Mutational analysis of a nanobody designed against a PadR family regulator

The starting design was a nanobody (VHH) of 118 residues that found no reliable position on its target, a PadR family transcriptional regulator from Eubacteriales, or possibly one domain of it. All structures and binding outcomes described here were computed, and none was measured.

Target sequence: MDAQLKRGALELCLLSDVAKQEQYGYDIIKRLRQSFPDVEESSFYAILRRLHREGSLEQFSGKTSGGPPRKYYRVTPRGWQKLEEQAADWKTLVAIVARHLEGL

Starting nanobody sequence: QVQLVESGGGLVRPGGSLRLSCAASGSSISDYFMGWYRQAPGKQRELVARILTDGGTVYADSVKGRFTISRDNAKNAVYLQMNSLKPEDTAVYYCNALHREDLSQSYWGQGTQVTVSS

Here is the predicted structure of the unmutated complex.
Amino acid sequence: MDAQLKRGALELCLLSDVAKQEQYGYDIIKRLRQSFPDVEESSFYAILRRLHREGSLEQFSGKTSGGPPRKYYRVTPRGWQKLEEQAADWKTLVAIVARHLEGL
Amino acid sequence: QVQLVESGGGLVRPGGSLRLSCAASGSSISDYFMGWYRQAPGKQRELVARILTDGGTVYADSVKGRFTISRDNAKNAVYLQMNSLKPEDTAVYYCNALHREDLSQSYWGQGTQVTVSS
């Protein structure tokens, strides 16, 4: 899959996954790598860090059943607005592409 | 497809309280993340509060501690309790439903006016 095409989808998928509930960053990345096995964990952590820095995610520490404390993520009000916009844009893009692929 | 109708808006003095209601029809809200947005004149619509399907909540910093979102799936309704109202809370308040399995499925109500004025 082309890297530029995949990049737009990765952020949307990551933000959507976090929106469902508070989650450890490790668990988020583990699930997303099932859909995108060729994407390195560092790429997902970079997206999480960017979304946190821009205010779309808030980050906090929590205990795990084992190992060191892990970072949890929650979607902020700004993040919900971003998610809604990106999801609508993606739906529009998919419809446009589908029309242009007809007849191939 | 979900239809949303807001009610409970009105004029209130600073420090007062209002409770907004959002009645949903067409589908059960049990599969929807529900939210309240507001839009003041000349400003962009902003998220005020959201309640997830598992009951988790998110609030804008400007309303934390003053507003409480709740849902009643049996009555197919969502509420926003607004306490300690300030003039800057003056806006049209909109109910929003966002399908938890397809976040591109989003539905909006027509809005209810809230005016906080001395």
């Amino acid at each position: 899959m082309d890297a530029q095409l995949k990049r737009g989808a990765l952020e949307l998928c990551l933000l959507s996954d976090v929106a469902k509930q508070e989650q450890y960053g490790y668990d988020i990345i583990k699930r997303l790598r099932q859909s995108f096995p060729d994407v390195e964990e560092s790429s997902f952590y970079a997206i999480l860090r960017r979304l946190h820095r821009e205010g779309s995610l808030e980050q906090f520490s929590g205990k795990t059943s084992g190992g060191p404390p892990r970072k949890y993520y929650r979607v902020t009000p700004r993040g919900w607005q971003k998610l809604e916009e990106q999801a609508a844009d993606w739906k529009t893009l998919v419809a446009i592409v589908a029309r242009h692929l007809e007849g191939l | 497809q979900v239809q949303l109708v807001e009610s409970g808006g009105g004029l209130v003095r600073p420090g007062g309280s209002l409770r907004l209601s959002c009645a949903a029809s067409g589908s059960s809200i049990s599969d929807y993340f529900m939210g309240w947005y507001r839009q003041a004149p000349g400003k962009q619509r902003e998220l005020v509060a959201r309640i997830l399907t598992d009951g988790g909540t998110v609030y804008a910093d400007s309303v934390k501690g003053r507003f409480t979102i709740s849902r009643d799936n049996a009555k197919n309704a969502v509420y926003l309790q607004m306490n300690s109202l300030k003039p800057e809370d003056t806006a049209v308040y909109y109910c929003n439903a966002l399908h938890r399995e397809d976040l591109s499925q989003s539905y909006w109500g027509q809005g209810t006016q809230v005016t906080v004025s001395s």

Residues were numbered sequentially along each chain, without an antibody numbering scheme. Every mutation was in the nanobody, and each mutant was built from and compared with the working design, the best obtained up to that point.

(1) Following F33L/L98Y, predicted binding to the target was greatly enhanced. The nanobody now had a defined position, with L33 in CDR1 and Y98 in CDR3 both resting against W80 on a target helix. Y98 also hydrogen-bonded to the target's E84, which a leucine side chain could not have done. The share due to each mutation was unresolved, and the pair became the working design.

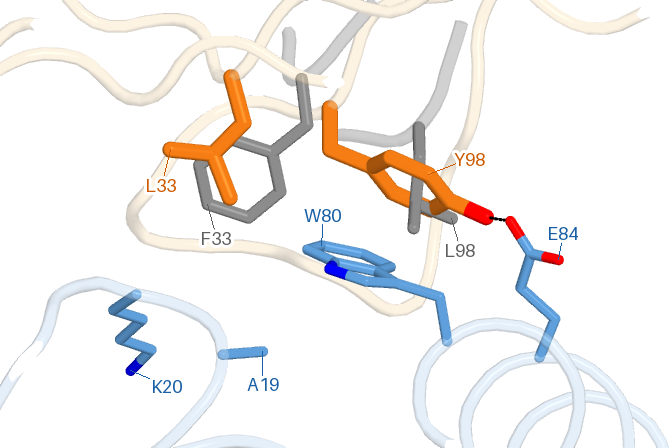
F33L/L98Y near target A19, K20, W80 and E84, with old side chains gray, new ones orange and target residues blue. Throughout, dashed lines are the polar contacts of just the one model drawn; the discussion ignores those that don't recur across predictions.

(2) Against the target, L52Y made for a better predicted binder. In CDR2, the leucine had lain against target Q21 alone. The tyrosine reached K20 and R74 as well, and hydrogen-bonded to W80 and the backbone of V75. A long ring with a polar tip apparently suited this site, outweighing the loss of nanobody V58's contact with target T76 and of a backbone hydrogen bond between nanobody S104 and target K91. The mutation was retained.

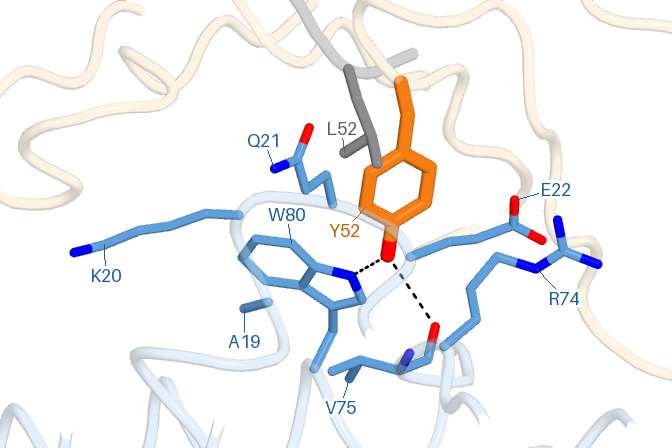
L52Y among target K20, Q21, R74, V75 and W80.

(3) When L33N/Y52I/L103P was introduced, modelled recognition of the target deteriorated sharply. No dependable arrangement of the complex remained. L33 and the CDR3 residue L103 had both leaned on target K20 and W80, while Y52 had supplied hydrogen bonds that isoleucine could not. Any of these changes might have been responsible, and the mutant was discarded.

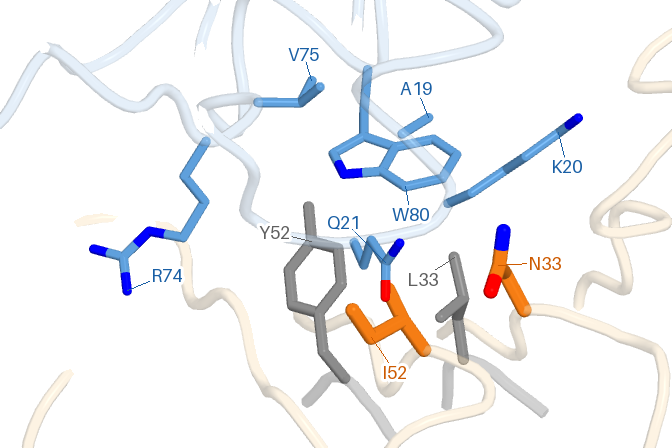
Y52I and L33N with target K20, R74, V75 and W80.

(4) Following Y52K/Y98S, predicted binding was greatly reduced. The nanobody could no longer be placed with certainty. Both tyrosines had engaged target W80, and flexible lysine and short serine were probably poor substitutes for their rings. Serine kept a hydroxyl but presumably lacked the reach to bring it to target E84. Neither mutation was kept.

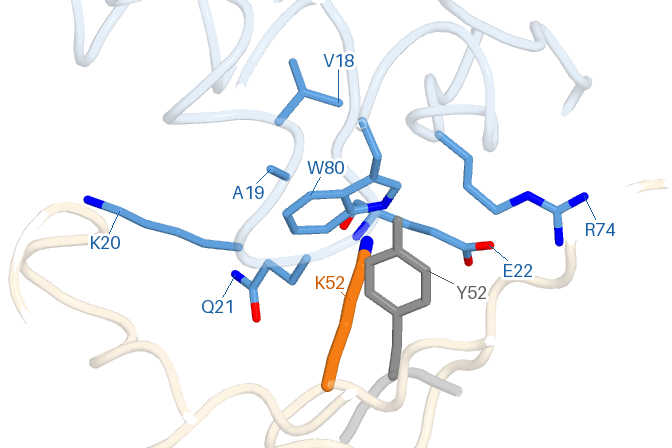
Y52K near target K20, Q21, R74 and W80.

(5) The combination L33I/R50L/Y52E made for a far worse predicted binder. Again the complex had no settled geometry. L33, Y52 and the CDR2 residue R50 had all contacted target W80, so that residue's surroundings were altered from several sides at once. The individual effects could not be separated, and the working design stood.

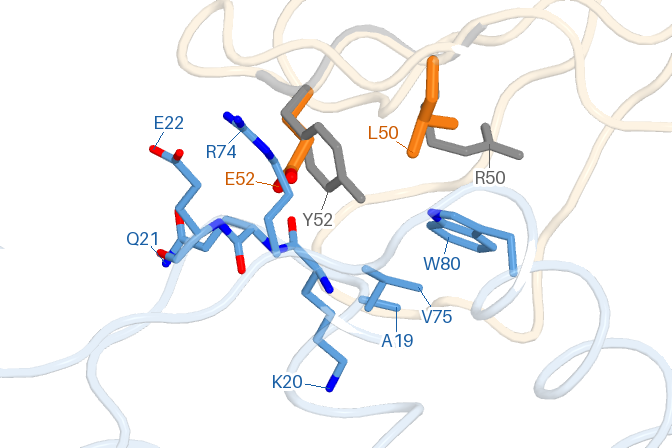
Y52E and R50L, laid onto the earlier design's pose, with target R74, V75 and W80.

(6) Once T53V/D54S/Y59T was made in CDR2, modelled recognition improved. D54 had placed a negative charge close to E22 in a target loop, whereas S54 hydrogen-bonded to that glutamate. Exchanging repulsion for a bond was the likeliest source of the gain, although it was not tested alone. Position 53 had no persistent target contact before or after, and position 59 still only grazed target P77. Nanobody V58 regained target T76, while Y52 lost K20. All three mutations entered the working design.

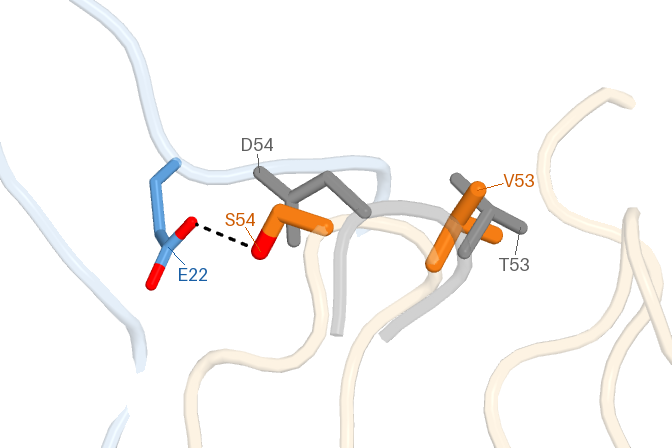
D54S and T53V shown with target E22.

(7) Following R50D, predicted binding fell steeply. This mutation alone left the nanobody without a reliable position. The long arginine side chain had lain against target W80, and an aromatic ring is generally a favorable neighbor for a positive charge. Aspartate was probably too short to cover the ring, and its negative charge may also have been unwelcome near target E84. R50 was kept.

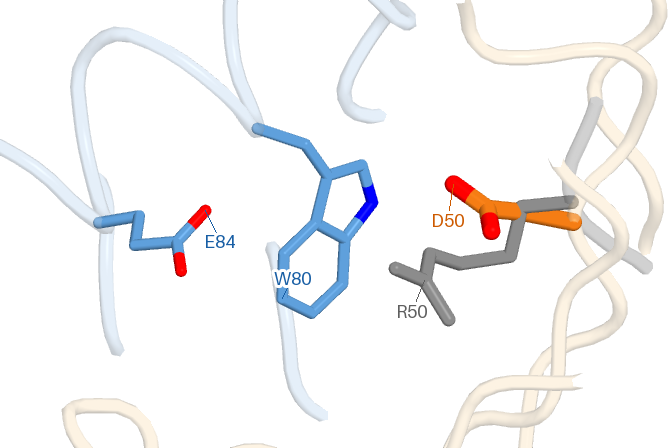
R50D with target W80 and E84.

(8) Against the target, T59F/Y98R made for an essentially unchanged predicted binder. R98 maintained the contact with target W80 and replaced the tyrosine's hydrogen bond to E84 with a salt bridge, suggesting that another long hydrogen-bond donor could serve here. F59 remained marginal to target P77. Nanobody K64 gained a salt bridge to target E58, while framework Y37 no longer lay against E84. The mutant was not adopted.

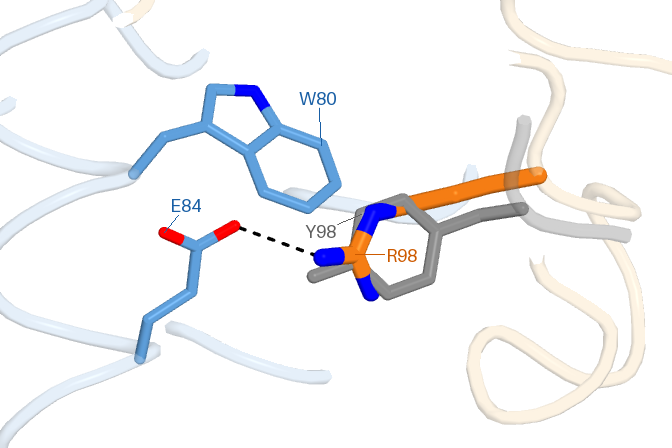
Y98R beside target W80 and E84.

(9) When S54G/Y98F was introduced, modelled recognition deteriorated greatly. F98 still met target W80 but had no hydroxyl for E84, and G54 gave up the hydrogen bond to target E22. Nanobody V58, A60 and L103 lost their respective contacts with T76, P77 and W80, although L33 gained K20. Removing the hydroxyls may have loosened the wider interface, and both mutations were rejected.

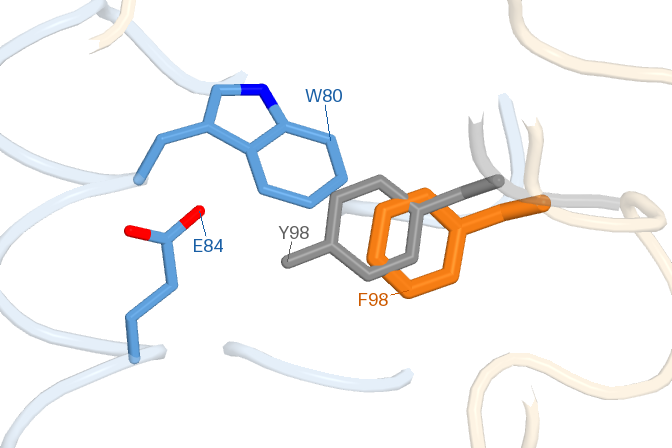
Y98F beside target W80 and E84.

(10) Following Y52F/S54T/Y98I, predicted binding was much reduced. F52 lay against target Q21 and R74 without the hydrogen bonds to V75 and W80. I98 kept W80 but lost E84, and T54 merely brushed Q21 instead of bonding to E22. Nanobody A60 and L103 again lost P77 and W80, while L33 gained K20. Nonpolar contact seemed unable to compensate for the missing hydrogen bonds, and the working design was unchanged.

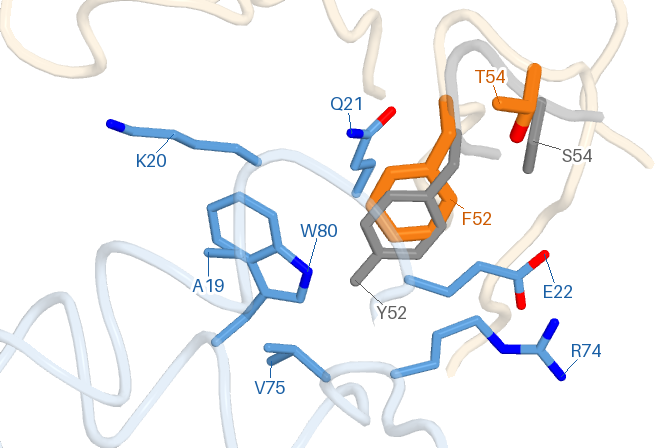
Y52F and S54T with target Q21, E22, R74, V75 and W80.

(11) The combination R50F/Y52I/Y98W made for a far worse predicted binder. No credible docking position emerged. R50, Y52 and Y98 had each offered target W80 a side chain with a polar end, and their more hydrophobic replacements, including the bulky tryptophan, may have fitted poorly. No single mutation could be blamed, and none was carried forward.

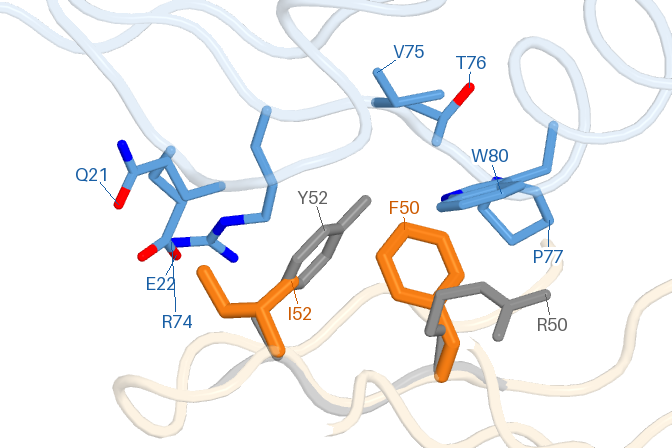
Y52I and R50F, laid onto the earlier design's pose, with target R74, V75, P77 and W80.

(12) Once Y52M/G56D was made, modelled recognition deteriorated. M52 only skimmed target A19 and W80, giving up the tyrosine's hydrogen bonds and its contact with R74. In CDR2, G56 had scarcely reached target E22 and R74, but D56 pressed a negative charge against E22, probably unfavorably. Nanobody S54 lost its bond to E22, A60 lost P77, and L103 shifted from W80 to S16. The mutant was set aside.

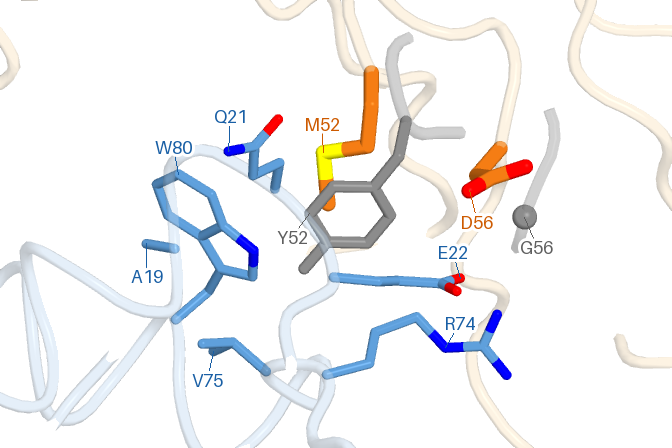
Y52M and G56D with target A19, E22, R74 and W80.

(13) Following Y52R/T57I, predicted binding was greatly reduced. The complex lacked a trustworthy orientation. T57 in CDR2 had only grazed target R74, so the loss of the well-connected Y52 was the more plausible cause. Arginine could donate hydrogen bonds, but it differed in shape and might have been repelled by target R74 and K20. Both mutations were dropped.

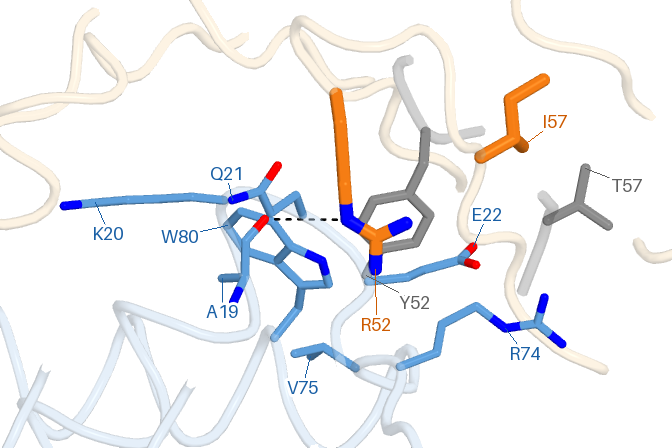
Y52R and T57I near target K20, R74, V75 and W80.

(14) Against the target, T59V made for a predicted binder of about the same quality. Valine resembles threonine in shape but lacks its hydroxyl, and both made only glancing contact with target P77. The hydroxyl therefore seemed to contribute little, and T59 remained.

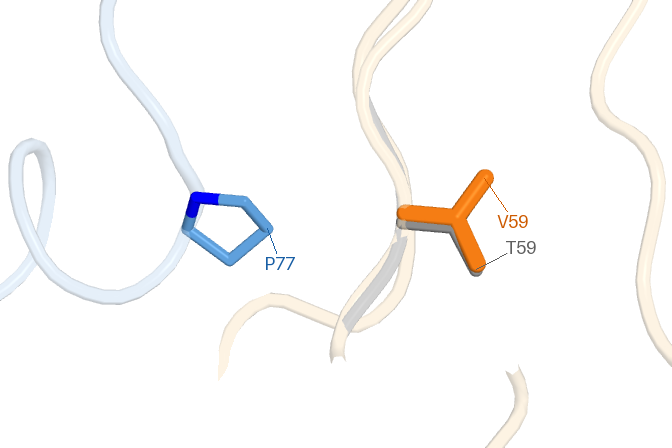
T59V beside target P77.

(15) When T59F was introduced alone, modelled recognition continued largely unaltered. Even the larger ring hardly reached target P77, and a contact gained between nanobody L33 and target K20 brought no clear benefit. This suggested that position 59 was tolerant and that Y98R, paired with T59F in mutant 8, had itself been roughly neutral. The mutation was not retained.

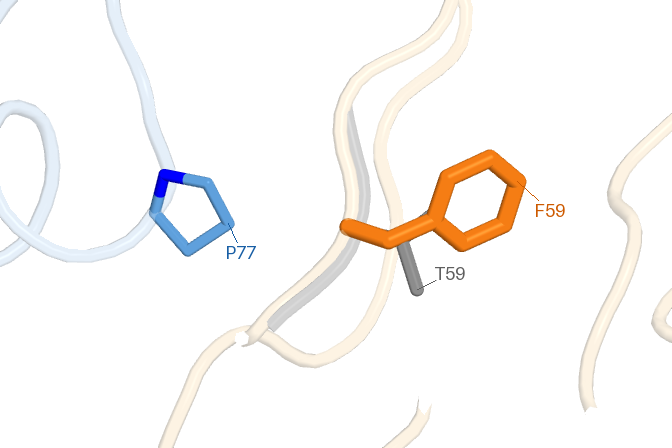
T59F beside target P77.

(16) Following T57A/R100Q, predicted binding was enhanced. In CDR3, R100 had only brushed target K20 and Q21, whereas Q100 settled against K20 and hydrogen-bonded to its backbone. A neutral amide plausibly suited the lysine's vicinity better than another positive charge, though its effect was not isolated. A57, like the threonine, stayed peripheral to target R74. Nanobody L33 gained contact with K20, and Y52 with E22. Both mutations were carried forward.

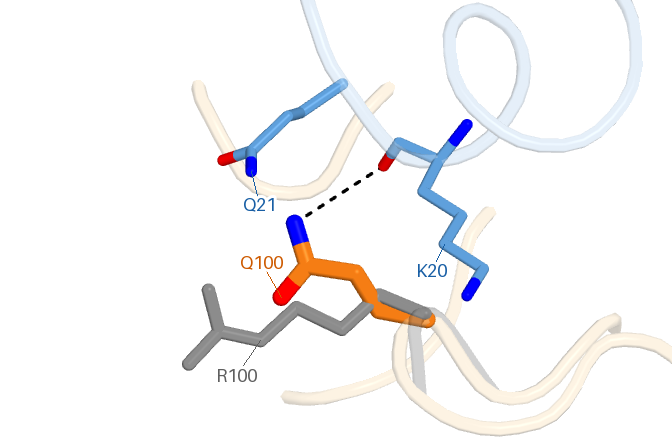
R100Q with target K20 and Q21.

Mutant 16 was the best design overall. It carried F33L/L52Y/T53V/D54S/T57A/Y59T/L98Y/R100Q, had a confidently modelled interface, and was predicted to bind far better than the starting design.

Final nanobody sequence: QVQLVESGGGLVRPGGSLRLSCAASGSSISDYLMGWYRQAPGKQRELVARIYVSGGAVTADSVKGRFTISRDNAKNAVYLQMNSLKPEDTAVYYCNAYHQEDLSQSYWGQGTQVTVSS

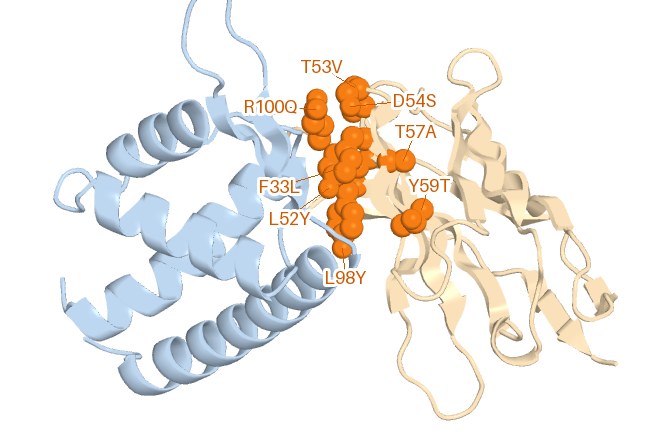
The final complex, with the target pale blue, the nanobody pale orange and side chains differing from the start as orange spheres.

Taken together, the predictions favored a binder that enclosed target W80 and added hydrogen bonds around it. Nanobody L33, L47, R50, Y98 and L103 supplied the enclosing leucines and long side chains, while V58, A60 and L47 offered nonpolar surfaces to target P77. Position 52 was best served by tyrosine, which lay along Q21, E22 and R74 and bonded to V75 and W80. Position 98 appeared to need a side chain able both to contact W80 and to donate a hydrogen bond to E84, either tyrosine or arginine; framework Y37 also bonded to that glutamate. Neutral polar residues were favored at the edge, with serine at 54 for target E22 and glutamine at 100 for target K20, whereas position 59 tolerated varied side chains.

The predictions argued against aspartate at position 50, acidic residues beside target E22, and replacements that removed the polar tips at positions 52, 54 and 98, although only the first of these was tested as a single mutation.